# Side-chain preferences at an antibody interface with ThiS

A lysine projects from a strand of ThiS, the sulfur carrier protein of Paraglaciecola, setting a positive charge in a site that also includes an acidic helix and a hydrophobic N-terminus. The binder examined here is an antibody Fv. All structures and binding effects described are computed predictions, and none has been measured.

Target sequence: MLMLDIYINQQKLAVKNGSNLQHAVEQYLSEYESIELANVALVVNQNIIPRSYWQSRLCRNQERFEIFSAVAGG

Starting design: VH: EVKLEESGGGLVQAGGSMKLSCVASGFNFKLVEFNWVRQSPEKGLEWVAEIEHKSYGYATHYAESVKGRFSISRDDSRSTVYLQMNNLRAEDTGIYYCTRAAPLPIMYFEYWGQGTSVTVSS VL: DIVLTQSPASLAVSPGQRATISCRPSESLYDGGYNYLNWFQQKPGQPPKLLIYAASNLASGVPARFTGSGSGTDFSLNIHPMEEDDIAMYFCQQTKDDTPTFGGGTKLEIK

Structure prediction before any mutation:
Amino acid sequence: MLMLDIYINQQKLAVKNGSNLQHAVEQYLSEYESIELANVALVVNQNIIPRSYWQSRLCRNQERFEIFSAVAGG
Amino acid sequence: EVKLEESGGGLVQAGGSMKLSCVASGFNFKLVEFNWVRQSPEKGLEWVAEIEHKSYGYATHYAESVKGRFSISRDDSRSTVYLQMNNLRAEDTGIYYCTRAAPLPIMYFEYWGQGTSVTVSS
Amino acid sequence: DIVLTQSPASLAVSPGQRATISCRPSESLYDGGYNYLNWFQQKPGQPPKLLIYAASNLASGVPARFTGSGSGTDFSLNIHPMEEDDIAMYFCQQTKDDTPTFGGGTKLEIK
């Protein structure tokens, strides 16, 4: 399986098999020119996933996440 | 809007070198992968090289036909991708496009620059 | 490398009629619910423009008269109704393996 399907804020996102959570967040944020990774929180089942886990925790197929971010002052 | 603009092409002698640039805007440059694709009448569209972003270790990949001669790089602070081309051959002649993959579920080349022309004379 | 064979090499279609372009990969492009086959349009003097990704998904801003279909080793691009603006070269592309490859192209003209 080359790709997994995950959901971030109810939006379907295909990620490479073996991607970690940081890869997934970055892929989701790639369309937002000014949003920094440091300004977002990642949530699963109403629990914040600590940023220290993002690079070691692999995505699982069909997993659902929420991202909360500060919108740049515009 | 997403923009990719290549430059640096021109005429070069076989065995020579040339460096192409691609300036990008309209998206978070440091979070996306980039590719070079070239086009010639004889070979059609041909993928050349890929560079991944920081979280993938800036890994690079090359088509077999250019491996060892071409080097892709990026400068995230200038939102610029480069292609260093060495030991150029006649078969390297073509239009070189900078592309980025869409953030959608399949890696595909959604955004293309206008291209820069490279002609290798013998 | 995965070879993509397009047919026909050239096609003339009257306005309002259906144009059908075929792409046949040398091996299956299906994996895990996805077909790794894309379609591009290229007009003279312009870069390729994405039309269809993952065999059947319409790219942003592309008219609904373009439809992609097929799976595995047999794919088609349909244009219906054909319009003068659709005169172009059309290419398929695979992204299943580490070396993306393109078809040889199909020239579409007004009959």

Numbering is sequential along each chain and follows no antibody convention. Binder residues are marked heavy or light, and unmarked residues belong to ThiS. Each mutant is made from, and compared with, the baseline, the best design so far.

At the start, heavy E52 forms a salt bridge with that lysine, K16. The heavy loops cover the helix from H23 to E31, while the first light loop meets M1, L2, M3 and D5.

## 1. Heavy 103 and light 32

Heavy P to Y at position 103, with light G to N at position 32, gives a steep predicted decline from the baseline. Heavy P103 rests against E31, whereas light G32 only grazes M1. The mutant cannot be placed reliably on the target. Proline and glycine both have unusual backbone preferences, so replacing either may reshape its loop.

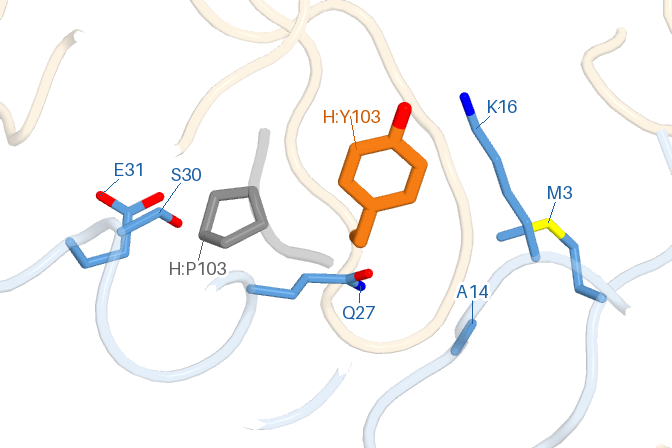
Heavy P to Y at position 103, with the old side chain gray, the new one orange and target residues, including K16, Q27 and E31, blue. The close-ups each come from a single predicted structure, whose polar contacts are dashed; some don't hold up in repeat predictions, and the text doesn't count them.

## 2. Heavy 28 and 55

Were the binder to take on heavy N to T at position 28 and heavy S to T at position 55, the expected result would be a large loss of binding. Heavy N28 hydrogen-bonds to the backbones of S30 and I35, and heavy S55 bonds to H23 and E26. Branched threonine may fit poorly at either site, but no dependable model of the complex emerges to check this.

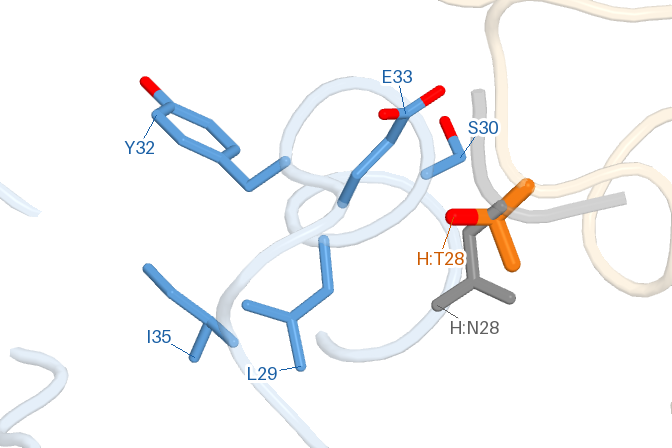
Heavy N to T at position 28, near L29, S30 and I35.

## 3. Heavy 31 and light 34

Following heavy L to A at position 31 and light Y to F at position 34, the complex shows severely impaired predicted binding. Heavy L31 lies against E26, L29 and S30, and light Y34 hydrogen-bonds to D5. The new contacts are uncertain, but alanine offers less packing surface and phenylalanine lacks the bonding hydroxyl. Either loss could matter.

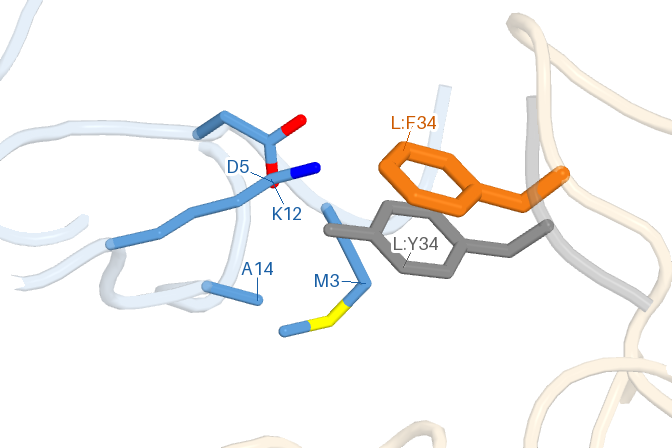
Light Y to F at position 34, near M3, D5 and K12.

## 4. Heavy 103 and light 31

Predicted affinity falls far below the baseline with heavy P to R at position 103 and light D to Y at position 31. The proline contacts E31, while the aspartate touches M1 and bonds to the L2 backbone. Arginine might seem a natural partner for E31, yet no convincing bound arrangement appears, and the cause remains unresolved.

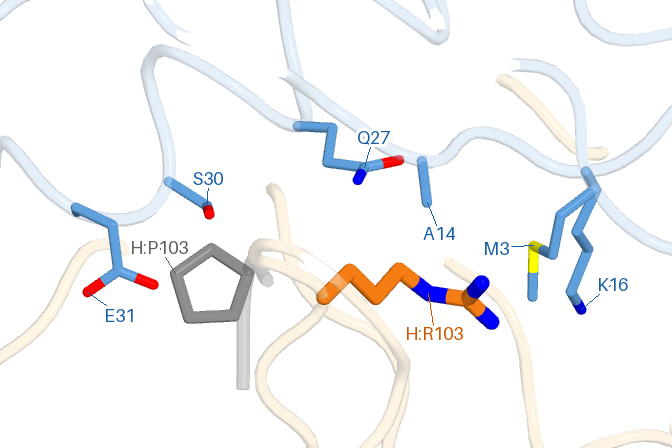
Heavy P to R at position 103, near K16, Q27 and E31.

## 5. Light 31 and 34

Adopting light D to Y at position 31 and light Y to Q at position 34 would bring a predicted loss of binding. Both original residues make hydrogen bonds, to the L2 backbone and D5 respectively. Replacing them together may loosen the light chain's hold, although the mutant's placement is too uncertain to show this.

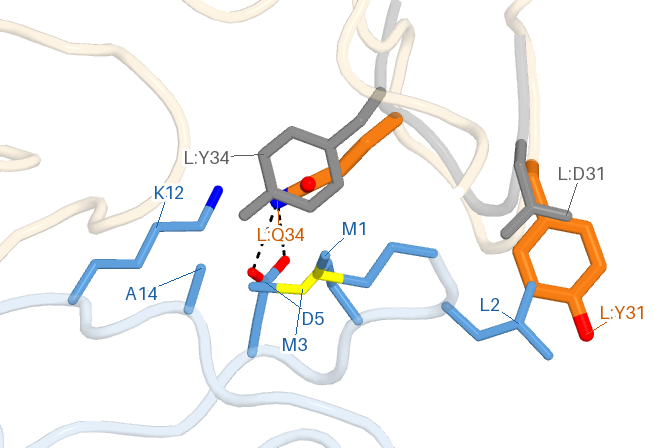
Light D to Y at position 31 and light Y to Q at position 34, near M1, L2, M3 and D5.

## 6. Heavy 28 and 31

After heavy N to R at position 28 and heavy L to Y at position 31, modelled binding is impaired. The original residues both lie against S30 near the helix end. Two larger side chains with polar tips may crowd this spot, but without a trustworthy structure neither can be blamed individually.

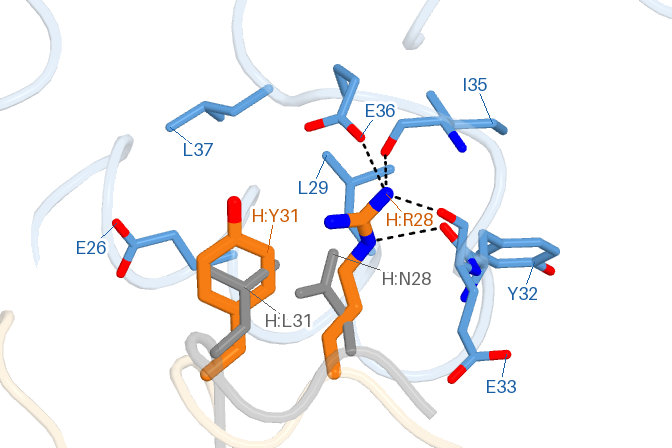
Heavy N to R at position 28 and heavy L to Y at position 31, near E26, L29, E33 and L37.

## 7. Heavy 104 and light 34

Heavy L to F at position 104, with light Y to K at position 34, gives a predicted improvement over the baseline. Heavy L104 has no persistent contact, whereas phenylalanine reaches Q11, L13, Y28 and E31, spanning strand and helix. Light K34 replaces the hydrogen bond to D5 with a salt bridge and lies against M3. Heavy I106 and heavy Y108 also gain contact with M3, and light T95 forms a backbone hydrogen bond with M1.

Aromatic packing and charge pairing are both plausible contributors, though their shares cannot be separated. Both mutations enter the baseline.

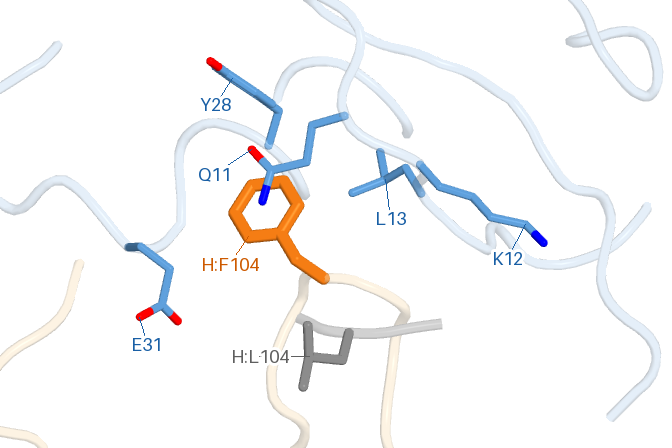
Heavy L to F at position 104, near Q11, L13, Y28 and E31.

## 8. Heavy 31 and 53

Were the binder to acquire heavy L to F at position 31 and heavy H to Y at position 53, binding would be expected to improve. Heavy F31 keeps the contacts with E26, L29 and S30 and extends to L37. Heavy Y53 preserves the packing against E26 and adds a hydrogen bond to the H23 backbone.

Elsewhere, heavy N28 gains a bond to the L29 backbone and heavy F104 reaches Y32, while heavy K30 loses its salt bridge with E36 and heavy S55 a bond to Q22. Fuller coverage of the helix appears to outweigh these losses, and both mutations are carried forward.

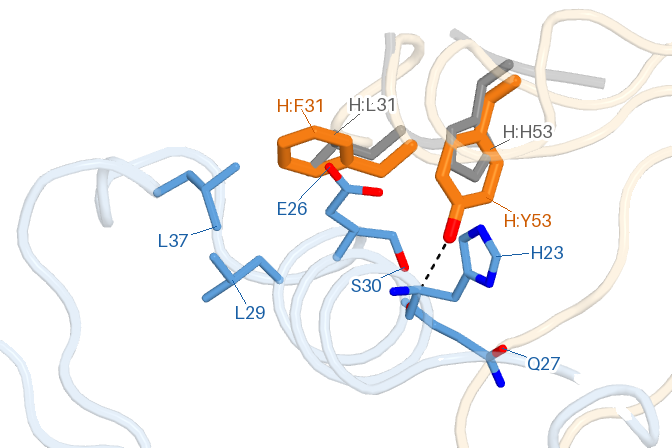
Heavy L to F at position 31 and heavy H to Y at position 53, near H23, E26, L29 and L37.

## 9. Light 31 and 98

Following light D to Y at position 31 and light D to E at position 98, predicted binding is essentially unchanged. Tyrosine rests on L2 as aspartate does, and either acid at light position 98 merely brushes M1. These contacts seem tolerant of the exchange, and the baseline stands.

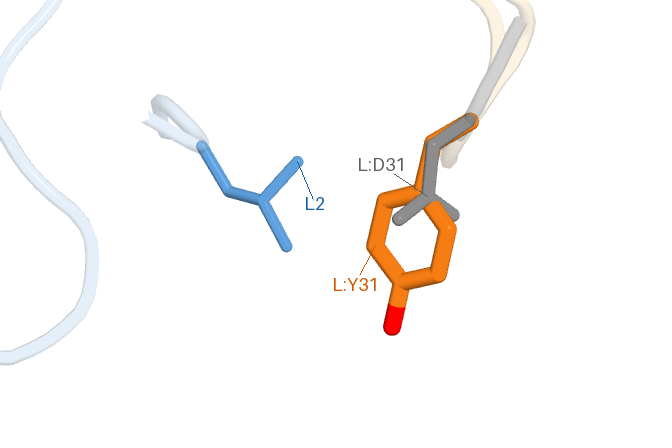
Light D to Y at position 31, beside L2.

## 10. Heavy 56 and 104

Computed affinity drops sharply with heavy Y to P at position 56 and heavy F to M at position 104. Heavy Y56 lies against K16 and H23 and bonds to S19, whereas proline scarcely reaches H23. Methionine touches Q11 and L13 but gives up Y28, E31 and Y32. Heavy E50 also loses its salt bridge with K16. Removing the rings probably costs more than the restored pairing of heavy K30 with E36 repays.

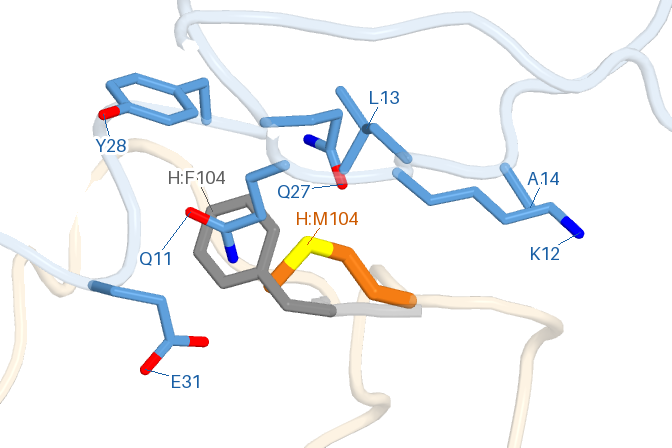
Heavy F to M at position 104, near Q11, L13 and Y28.

## 11. Heavy 31 and 100

Taking on heavy F to N at position 31 and heavy R to K at position 100 would cause a large predicted loss of binding. Asparagine is a poor chemical substitute for a ring lying against L29 and L37. Lysine keeps the charge that pairs heavy R100 with E31, but has different reach and bonding geometry. Both explanations are tentative, since the mutant's position on ThiS is unresolved.

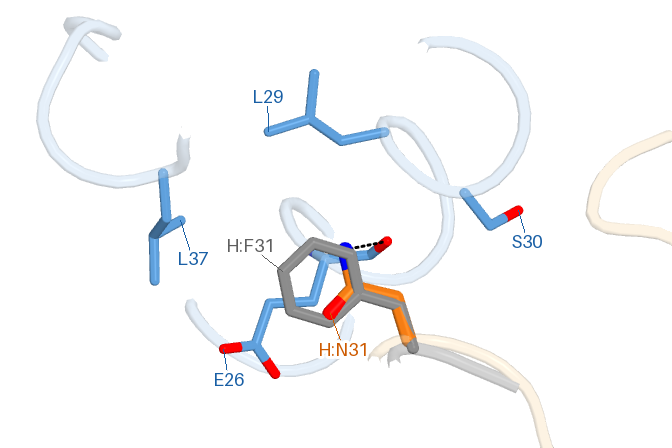
Heavy F to N at position 31, near E26, L29, S30 and L37.

## 12. Heavy 55 and light 36

After heavy S to L at position 55 and light Y to L at position 36, the modelled complex binds far more weakly. Heavy L55 keeps the backbone bond to H23 and contacts Q22 and E26, but its side chain cannot hydrogen-bond to E26. Light L36 loses the tyrosine's packing against L2 and M3 and its bond to the M3 backbone. Light K34 also leaves M3 and sits near the like-charged K12, suggesting a wider disturbance of the loop.

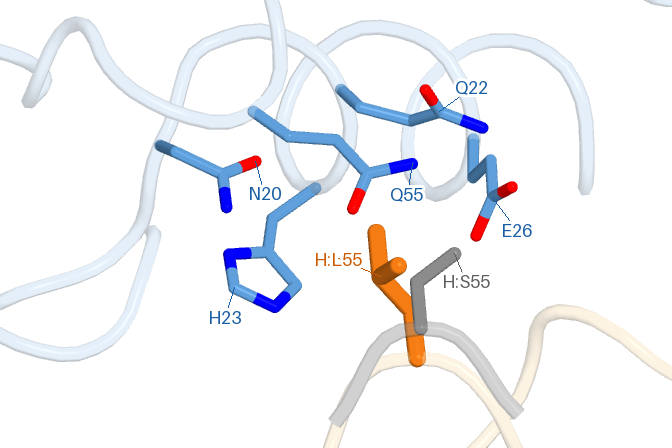
Heavy S to L at position 55, near Q22, H23 and E26.

## 13. Heavy 103 and 104

Heavy P to Y at position 103, with heavy F to M at position 104, gives a large predicted decline from the baseline. Tyrosine meets M3 and K16 in place of E31, and methionine contacts only K12 and L13. Both positions thus trade their helix contacts for the strands, which suggests that spanning the two matters.

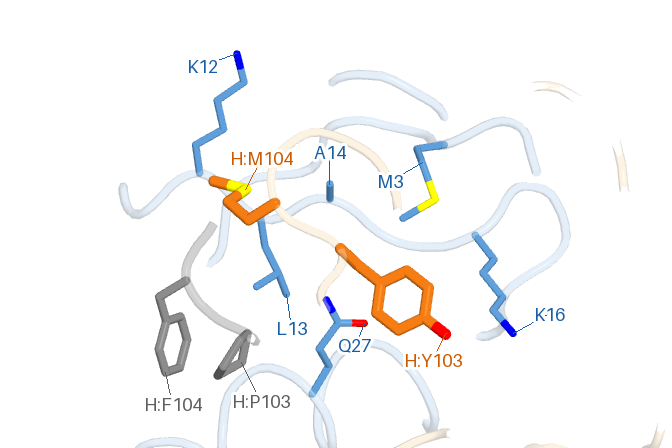
Heavy P to Y at position 103 and heavy F to M at position 104, near M3, K12, L13 and K16, with the old binder overlaid on the new pose.

## 14. Heavy 27 and 106

Were the binder to carry heavy F to L at position 27 and heavy I to K at position 106, weaker binding would be expected. Heavy position 27 is peripheral with either residue. Heavy I106 sits against A14, whereas lysine only skims M3, A14, K16 and Q27, and may be repelled by K16. Heavy F104 also loses touch with E31 and Y32.

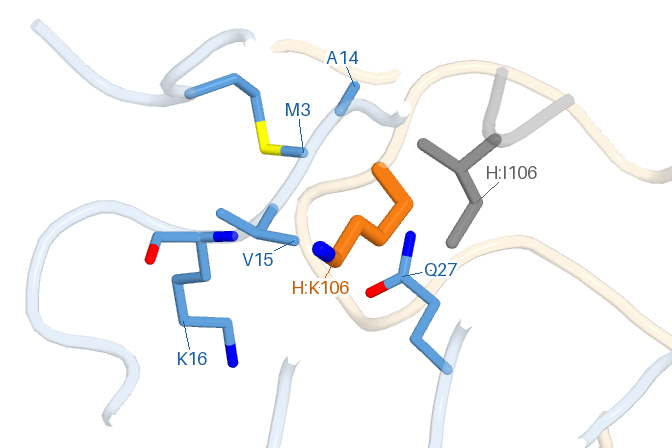
Heavy I to K at position 106, near M3, A14 and K16, with the old binder overlaid on the new pose.

## 15. Heavy 28 and 108

Following heavy N to D at position 28 and heavy Y to N at position 108, the complex shows impaired predicted binding. Aspartate retains the S30 contacts but loses E33 and the bond to the L29 backbone, consistent with its negative charge and lack of a side-chain hydrogen donor. Heavy N108 does not maintain the tyrosine's packing against M3. Light K34 leaves M3 too, and a new contact there from heavy M107 apparently fails to compensate.

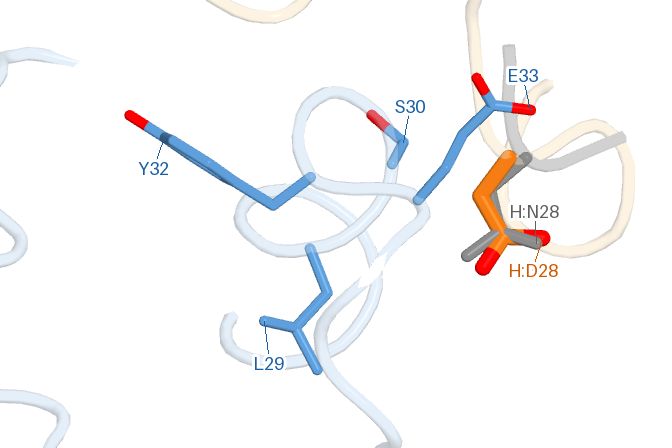
Heavy N to D at position 28, near L29, S30 and E33.

## The resulting design and the preferences of ThiS

The best design is mutant 8, which differs from the start by heavy F31, heavy Y53, heavy F104 and light K34. Its predicted binding is far better than that of the starting design, although its interface is modelled with only moderate confidence.

Final design: VH: EVKLEESGGGLVQAGGSMKLSCVASGFNFKFVEFNWVRQSPEKGLEWVAEIEYKSYGYATHYAESVKGRFSISRDDSRSTVYLQMNNLRAEDTGIYYCTRAAPFPIMYFEYWGQGTSVTVSS VL: DIVLTQSPASLAVSPGQRATISCRPSESLYDGGKNYLNWFQQKPGQPPKLLIYAASNLASGVPARFTGSGSGTDFSLNIHPMEEDDIAMYFCQQTKDDTPTFGGGTKLEIK

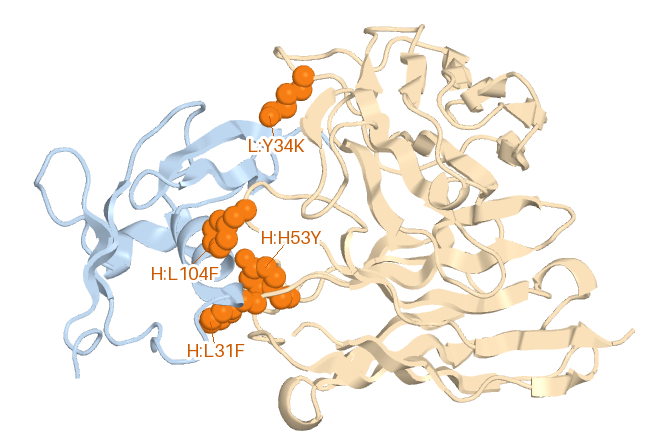
The final complex, with ThiS pale blue, the binder pale orange and side chains that differ from the start as orange spheres.

Because the mutations come in pairs, preferences at single positions are inferences. Along the helix, the predictions favor aromatic packing from heavy F31, heavy Y53 and heavy Y56, with heavy F104, next to heavy P103, spanning L13 and Y28. Small hydrogen-bonding residues, heavy N28 and heavy S55, complete this face. On the strands, they favor hydrophobic heavy I106 against A14, and light Y36 and heavy Y108 against M3.

The favored charges complement the target: light K34 meets D5, heavy R100 meets E31, and the heavy-chain glutamates at positions 33, 50 and 52 engage K16. The predictions argue against replacing heavy P103, exchanging the contacting rings for smaller or more flexible side chains in this design, removing the hydrogen donors at heavy positions 28 and 55, or bringing a positive charge close to K16.